# Substitutions in an antibody Fv against a bacterial SH3 domain-containing protein

The starting design was an antibody Fv modelled against a dipeptidyl-peptidase SH3 domain-containing protein from the bacterium Novosphingobium.

Target sequence, possibly a single domain: MTVEASPLPIDVPAAQLALLRPADRSDKPHLPVRGDLAHIGLAGRYFVPHYAVPMPHTIKAIAVLRAAGKAEGEELRTLRAGEVFDVLDMSGGWAWGQCEDDMLVGYVELTAIEARP

Starting design: VH: EVQLVESGGGLVQPGGSLRLSCAASGFRFRYNEMNWVRQAPGKGLEWVGEIEPKFLGSTTHYAESVKGRFTISRDDSKNSLYLQMNSLKTEDTAVYYCARILKGIINGRVHLGGFDPWGQGTTVTVSS VL: DIVMTQTPLSLSVTPGQPASISCKSSQSLLDIFGYTRLNWVLQKPGQSPQRLIYEASNRASGVPDRFSGSGSGTDFTLKISRVEAEDVGVYYCMQSLGLTTFGQGTKLEIK

Folding the sequences together gives this model.
Amino acid sequence: MTVEASPLPIDVPAAQLALLRPADRSDKPHLPVRGDLAHIGLAGRYFVPHYAVPMPHTIKAIAVLRAAGKAEGEELRTLRAGEVFDVLDMSGGWAWGQCEDDMLVGYVELTAIEARP
Amino acid sequence: EVQLVESGGGLVQPGGSLRLSCAASGFRFRYNEMNWVRQAPGKGLEWVGEIEPKFLGSTTHYAESVKGRFTISRDDSKNSLYLQMNSLKTEDTAVYYCARILKGIINGRVHLGGFDPWGQGTTVTVSS
Amino acid sequence: DIVMTQTPLSLSVTPGQPASISCKSSQSLLDIFGYTRLNWVLQKPGQSPQRLIYEASNRASGVPDRFSGSGSGTDFTLKISRVEAEDVGVYYCMQSLGLTTFGQGTKLEIK
């Protein structure tokens, strides 16, 4: 992906900041935004401290997409081997990202995925 | 290499229809906002419309001059953008370009880079 | 719609001399995230348009440093410090704050 530099908003006028509305994850399960991080495609639309370029991965074996990055997280759906999962962040044994098929956003265990070349 | 290639232009009578295609390669098409821009003979650039990526609902917007007559669509599985033109007028005669809105990160900073790339264009001629 | 007005519409320049093109918008192009949504585009004879300047002042990759963009709010300028033969073409300003609109274009020729 071609990337060119610019600072994210510094000196944004206060009136323009009052118009910013971060997406609520519970209302938009297909919107790849988290309080501190968003998919780069949302730049210029949603304000967050950081943006990530999606990194495609493949689901290795049947896995569960969860609402939180822990084993007790609410099950959102089952992922089949061969599905593409676009990873936006990795932490604590979990990947946060977006399913290519239906655009559903959530967490999957790192052991269940492998990077696509 | 990042590439956009338009096709489907041709000669058509007023009132007719034509469908243009734009094939994308070298980037993740499904994450990108896409645009159509046209240029009438001897004239400047005129924006035709845009379509948002699927994860933003594939929402479309159109210039007033084409609203209700033109429809933009996309097929992310084929990395393709389309322009369906109905009720064509002689004023629609132009070279039609597709273009990507560039967004990216350089040295940890986000950029909104405008239209890049542009395709080579495809010519539509509307005359009797 | 945001109206973009370019001056001059035509410019004839001796090689090696500077050139300056003005673009004015009908409203401020500063968005709520602090980006100035002004771009300059060059269309060389017989070619597709190509990106020249983004965010008012940043040169696109591969653009020579004799090109510079400046301005803020509603008033923007593209300058070429020393015009070369390959700079011939039509220069457009365009805004992406609202629905995209272009200036009328400025044709640069070598005299």

All structures and effects were computed, not measured by experiment. Numbering is sequential along each chain.

The heavy chain made most of the contacts. Its CDR-H1 faced the target's acidic D86 and E100, heavy-chain E33 and E52 formed salt bridges with target R45, and CDR-H3 lay against target I40, A43, G44 and Y51. Light-chain I32 and F33 met target L20, with F33 also covering target G44 through F47.

## 1. Heavy-chain K103Y

Heavy-chain K103, in CDR-H3, hydrogen-bonded to the backbone of target G41 and A43, although it sat near the likewise positive target R45. With K103Y applied, predicted binding was reduced.

The mutant could not be placed reliably on the target, leaving its contacts unknown. Lysine's hydrogen bonds may have outweighed any charge repulsion. The starting sequence remained the working design.

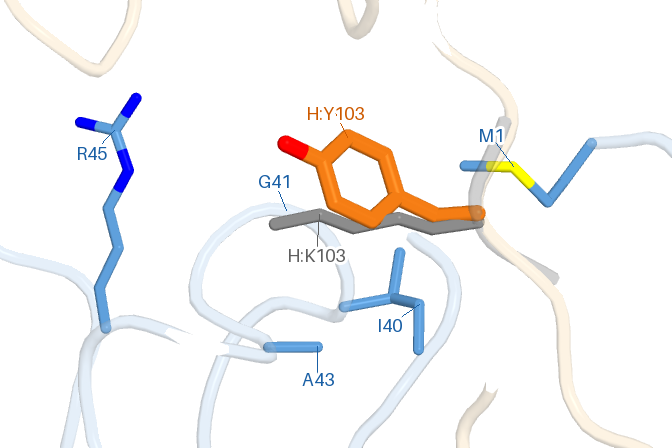
Heavy-chain K103Y, with the old side chain in gray, the new one in orange and target residues including I40, G41, A43 and R45 in blue. The close-ups each come from a single predicted structure, whose polar contacts are dashed; the description keeps to bonds found in a majority of the models.

## 2. Heavy-chain R30I

In CDR-H1, heavy-chain R30 rested against target E100 and formed a salt bridge with it. Between R30I and the working design, the computed advantage went to the mutant.

Isoleucine touched target E100 and M103. The pose shifted, giving heavy-chain K54 a hydrogen bond to the target D101 backbone and separating heavy-chain L56 from target L42. Nonpolar packing and the adjusted fit may have been worth more than the ion pair. R30I was carried forward.

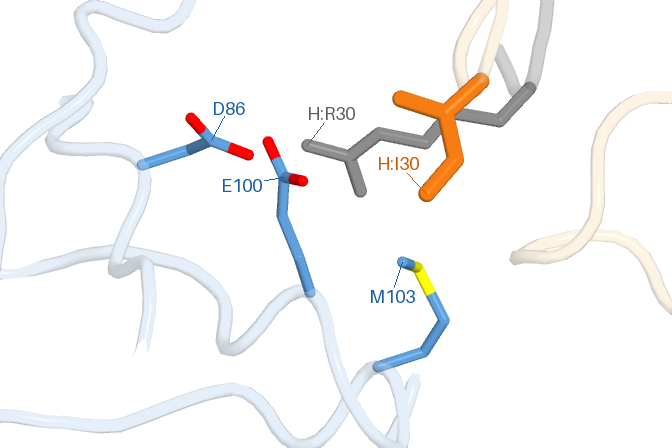
Heavy-chain R30I beside target D86, E100 and M103.

## 3. Heavy-chain K54R

Heavy-chain K54, in CDR-H2, now bonded to the target D101 backbone and leaned on target M103. Against the working design, the K54R mutant was predicted to bind tighter.

Arginine kept both contacts and added a hydrogen bond to the target E100 backbone. As the pose moved, heavy-chain L56 regained target L42, while heavy-chain F55 lost a contact with target M103. The broad guanidinium group probably suited this loop's neighboring carbonyls. K54R joined the working design.

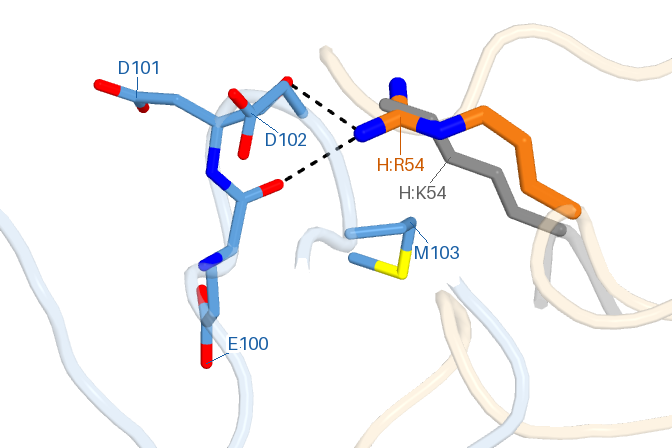
Heavy-chain K54R with target E100, D101, D102 and M103.

## 4. Heavy-chain R28Y

Heavy-chain R28, in CDR-H1, formed salt bridges with target D86 and E100. The predicted change in binding for R28Y was a large decrease.

Tyrosine traded those bridges for contact with target P56. Heavy-chain F55 regained target M103, but heavy-chain K103 stopped pressing against target G41. The rigid ring may have fitted too poorly to repay the lost charge pairing, and the substitution was dropped.

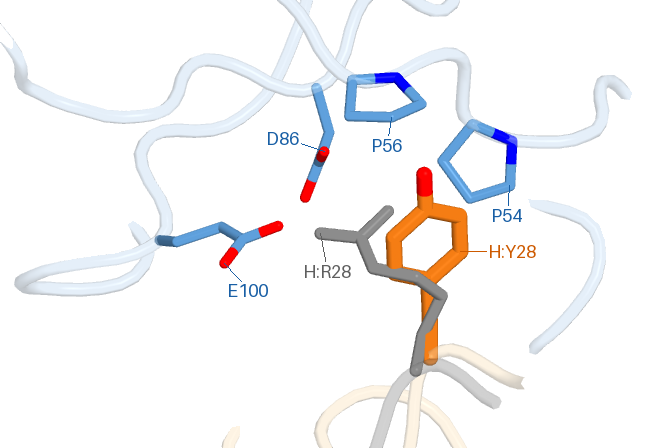
Heavy-chain R28Y near target P54, P56, D86 and E100.

## 5. Heavy-chain Y31T and V110I

Heavy-chain Y31, in CDR-H1, nestled among target H39, P54, D86 and M103 and hydrogen-bonded to D86. Heavy-chain V110, in CDR-H3, touched target I40 and Y51. Under Y31T and V110I together, modelled affinity moved sharply downward.

Threonine only grazed target H39, P54 and D86, while isoleucine kept Y51 but lost I40. Removing the aromatic ring was a plausible cause, though this mutant could not separate the two effects. Neither substitution was kept.

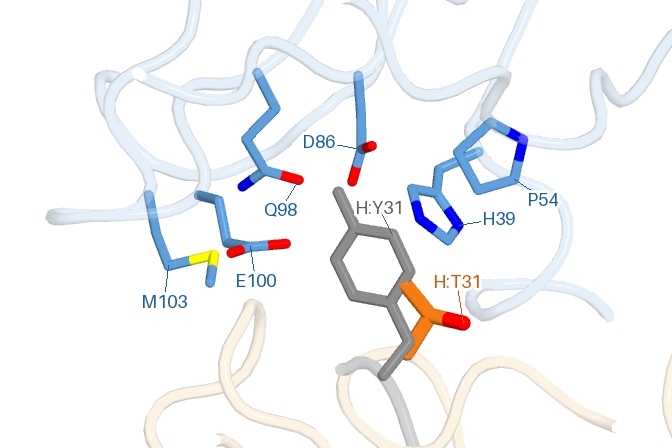
Heavy-chain Y31T among target H39, P54, D86, Q98, E100 and M103.

## 6. Heavy-chain G57D

Heavy-chain G57, in CDR-H2, had no lasting contact with the target. As for G57D, the antibody ended up with better predicted binding.

Aspartate made no consistent contact either, so the contacts did not explain the gain. G57D entered the working design.

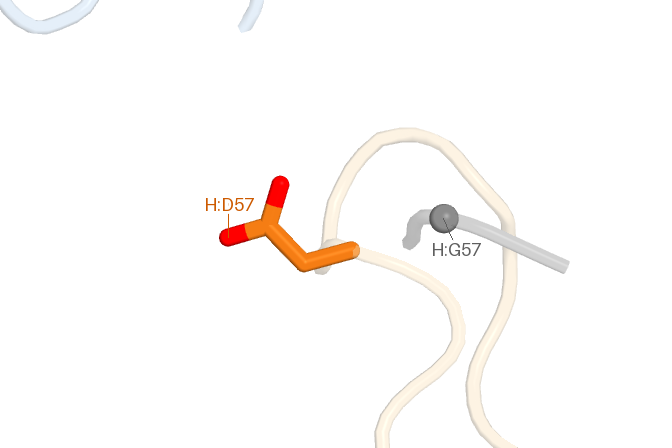
Heavy-chain G57D, with no target residue near enough to draw.

## 7. Heavy-chain R54S

In the working design, heavy-chain R54 hydrogen-bonded to the target D101 backbone and lay against target M103. With R54S applied, binding was predicted to weaken.

Serine merely brushed target H30 and M103, although heavy-chain K103 gained packing against target A43. Unlike lysine or arginine, serine was probably too short to reach the backbone, and it offered the acidic loop no positive charge. Arginine stayed.

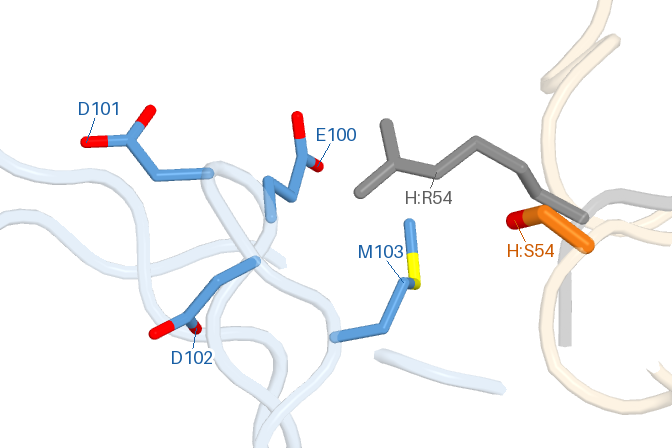
Heavy-chain R54S beside target E100 through M103.

## 8. Heavy-chain K103Y

Heavy-chain K103 still bonded to the backbone of target G41 and A43, and also pressed against G41. Comparing K103Y with the updated working design, the predicted advantage lay with the working design.

Tyrosine rested on target I40 and G41 without either hydrogen bond. Its ring apparently could not replace a flexible amine donating to backbone carbonyls, and lysine was retained.

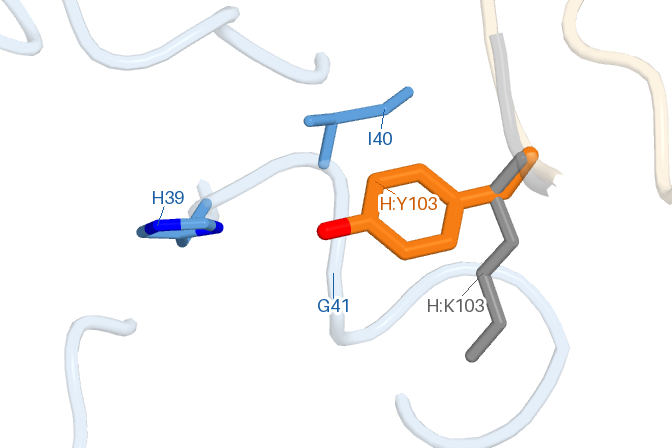
Heavy-chain K103Y near target H39, I40 and G41, with the old binder laid onto the new pose.

## 9. Heavy-chain R28M and N32S

Heavy-chain R28 paired with target D86 and E100, whereas N32, in the same CDR, had no regular target partner. The mutant carrying R28M and N32S was computed to bind tighter than the working design.

Methionine lay across target P54 and P56, serine remained unengaged, and light-chain I32 and F33 gained target Q16. A flexible nonpolar chain may have fitted the prolines better than tyrosine had, but neither substitution could be credited alone. Both were carried forward.

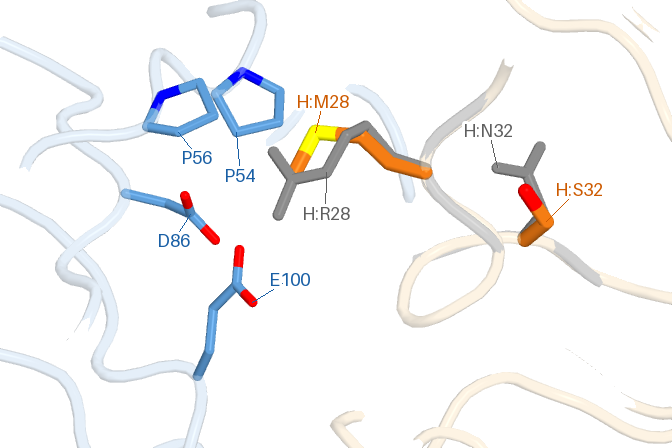
Heavy-chain R28M and N32S with target P54, P56, D86 and E100, the old binder overlaid on the new pose.

## 10. Light-chain G34T

Light-chain G34, in CDR-L1, made no persistent target contact. For G34T, the computed change in binding was essentially none.

Threonine found no partner either. The pose shifted and light-chain I32 and F33 left target Q16, suggesting that those contacts mattered little. The working design kept glycine.

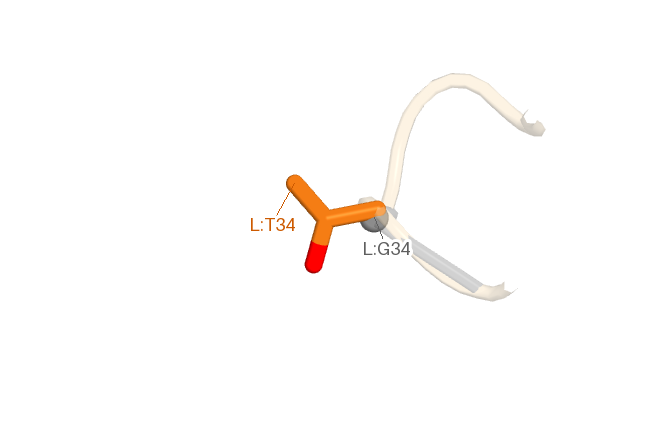
Light-chain G34T, with the old binder overlaid on the new pose and no target residue close enough to draw.

## 11. Heavy-chain K103Y

With CDR-H1 altered, heavy-chain K103 retained its packing against target G41 and its bonds to the G41 and A43 backbone. Under K103Y, predicted affinity fell steeply.

Tyrosine touched only target A43 in a shifted pose. Heavy-chain L56 gained target R45, and light-chain F33 lost target Q16. The missing backbone hydrogen bonds again offered the likeliest explanation, and the mutant was set aside.

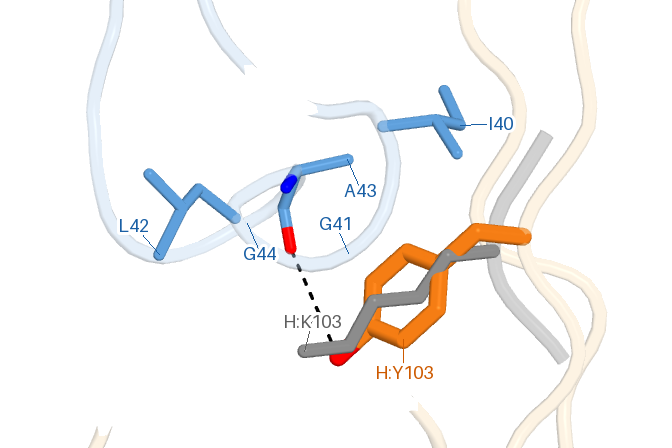
Heavy-chain K103Y alongside target I40 through G44.

## 12. Light-chain I32N

Light-chain I32, in CDR-L1, leaned on target Q16. As for I32N, the antibody was expected to bind about as well as before.

Asparagine held no stable contact, and light-chain F33 also left target Q16 as the pose moved. This edge of the interface seemed to contribute little. The working design was unchanged.

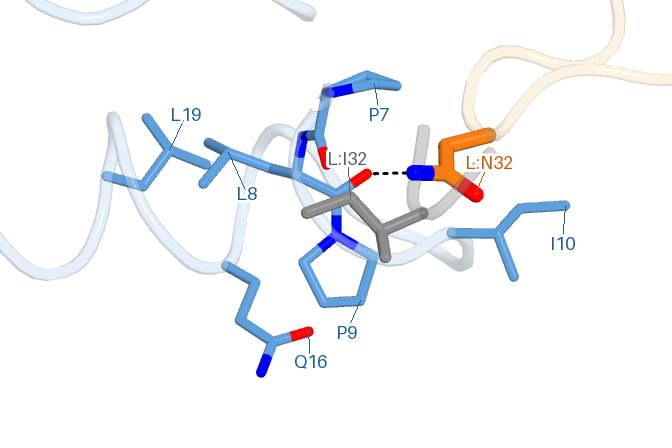
Light-chain I32N near target P7, L8, P9, I10, Q16 and L19.

## 13. Heavy-chain Y31T

Heavy-chain Y31 now touched target H39, P54, D86, Q98 and M103, keeping its hydrogen bond to D86. With Y31T applied alone, modelled binding was greatly reduced.

The antibody adopted a different pose, in which threonine met target R77 and L104 and hydrogen-bonded to target D102. The loss arose without heavy-chain V110I, supporting the inference that tyrosine's ring and hydroxyl anchored the original arrangement. Tyrosine stayed.

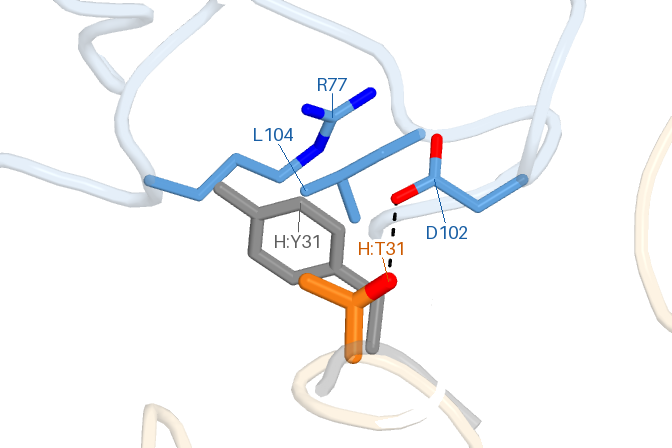
Heavy-chain Y31T with target R77, D102 and L104, the old binder laid onto the new pose.

## 14. Heavy-chain L102E

Heavy-chain L102, in CDR-H3, did not consistently touch the target. L102E against the working design was a predicted tie.

Glutamate was similarly uninvolved, which may explain why its charge was tolerated. A shift in pose brought heavy-chain L56 onto target R45 and took light-chain I32 and F33 off target Q16. The substitution was not adopted.

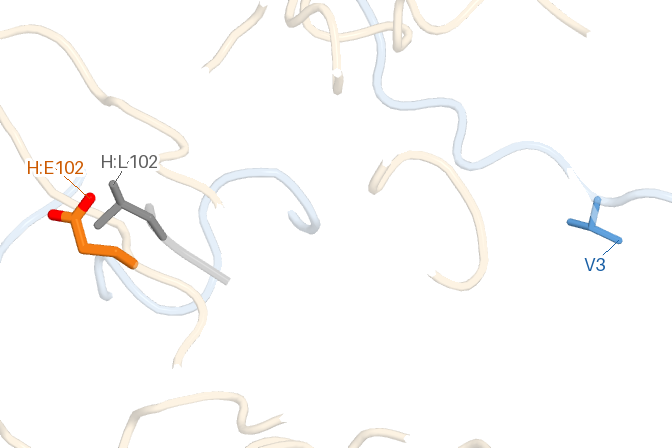
Heavy-chain L102E with target V3.

## 15. Heavy-chain M28R and E33D

In CDR-H1, heavy-chain M28 covered target P54 and P56, and heavy-chain E33 formed a salt bridge with target R45. The mutant with M28R and E33D was predicted to bind about the same as the working design.

Arginine recovered its bridges to target D86 and E100, and the shorter aspartate still paired with R45. The pose shifted: light-chain I32 and F33 left target Q16, I32 reached target P9 and V12, and light-chain L97 met Q16. The substitutions may each have been neutral or may have offset one another. Neither was kept.

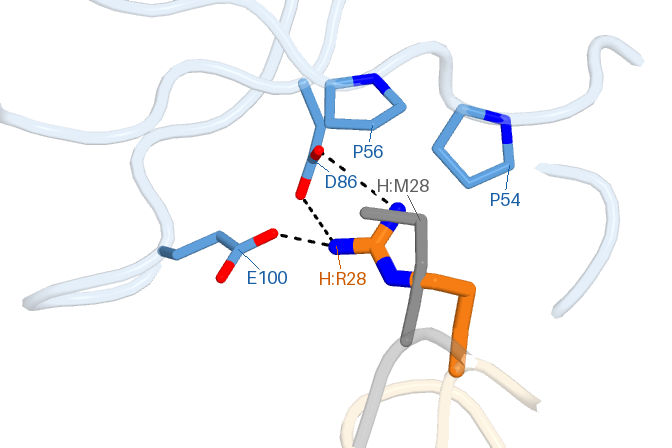
Heavy-chain M28R near target P54, P56, D86 and E100.

## The resulting design

The best design overall carried heavy-chain R28M, R30I, N32S, K54R and G57D. It had a confidently modelled interface and was predicted to bind far better than the start.

Final sequence: VH: EVQLVESGGGLVQPGGSLRLSCAASGFMFIYSEMNWVRQAPGKGLEWVGEIEPRFLDSTTHYAESVKGRFTISRDDSKNSLYLQMNSLKTEDTAVYYCARILKGIINGRVHLGGFDPWGQGTTVTVSS VL: DIVMTQTPLSLSVTPGQPASISCKSSQSLLDIFGYTRLNWVLQKPGQSPQRLIYEASNRASGVPDRFSGSGSGTDFTLKISRVEAEDVGVYYCMQSLGLTTFGQGTKLEIK

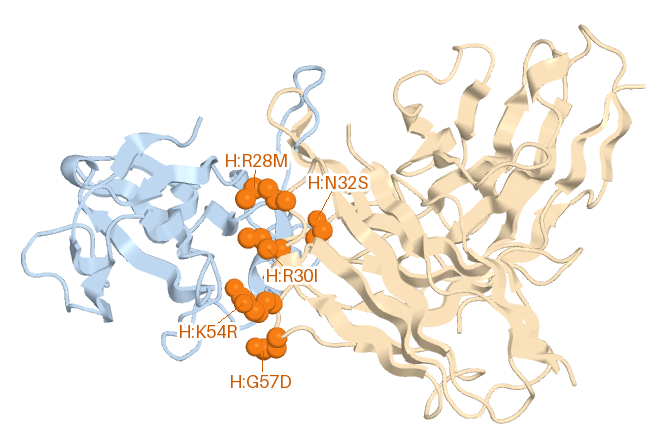
The whole final complex, with the target pale blue, the binder pale orange and side chains that differ from the start as orange spheres.

## What this target wanted

The predictions most clearly favored tyrosine at heavy-chain 31, against target H39, P54 and D86, and lysine at heavy-chain 103, bonding to the target G41 and A43 backbone. Heavy-chain 54 did best with a long, positive hydrogen-bond donor, arginine, and heavy-chain 30 with nonpolar isoleucine. Heavy-chain 28 accommodated methionine against the target's prolines or arginine against its acids, while aspartate at heavy-chain 57 helped for no evident reason.

Acidic heavy-chain residues 33 and 52 flanked target R45, and hydrophobic heavy-chain F55, L56, I105, V110 and L112 covered the surface around target I40, L42 and Y51, although none was tested alone. Substitutions at light-chain 32 and 34 and heavy-chain 102 made little predicted difference. On the heavy chain, the predictions argued against shortening residue 31 or 54 and against placing tyrosine at 28 or 103.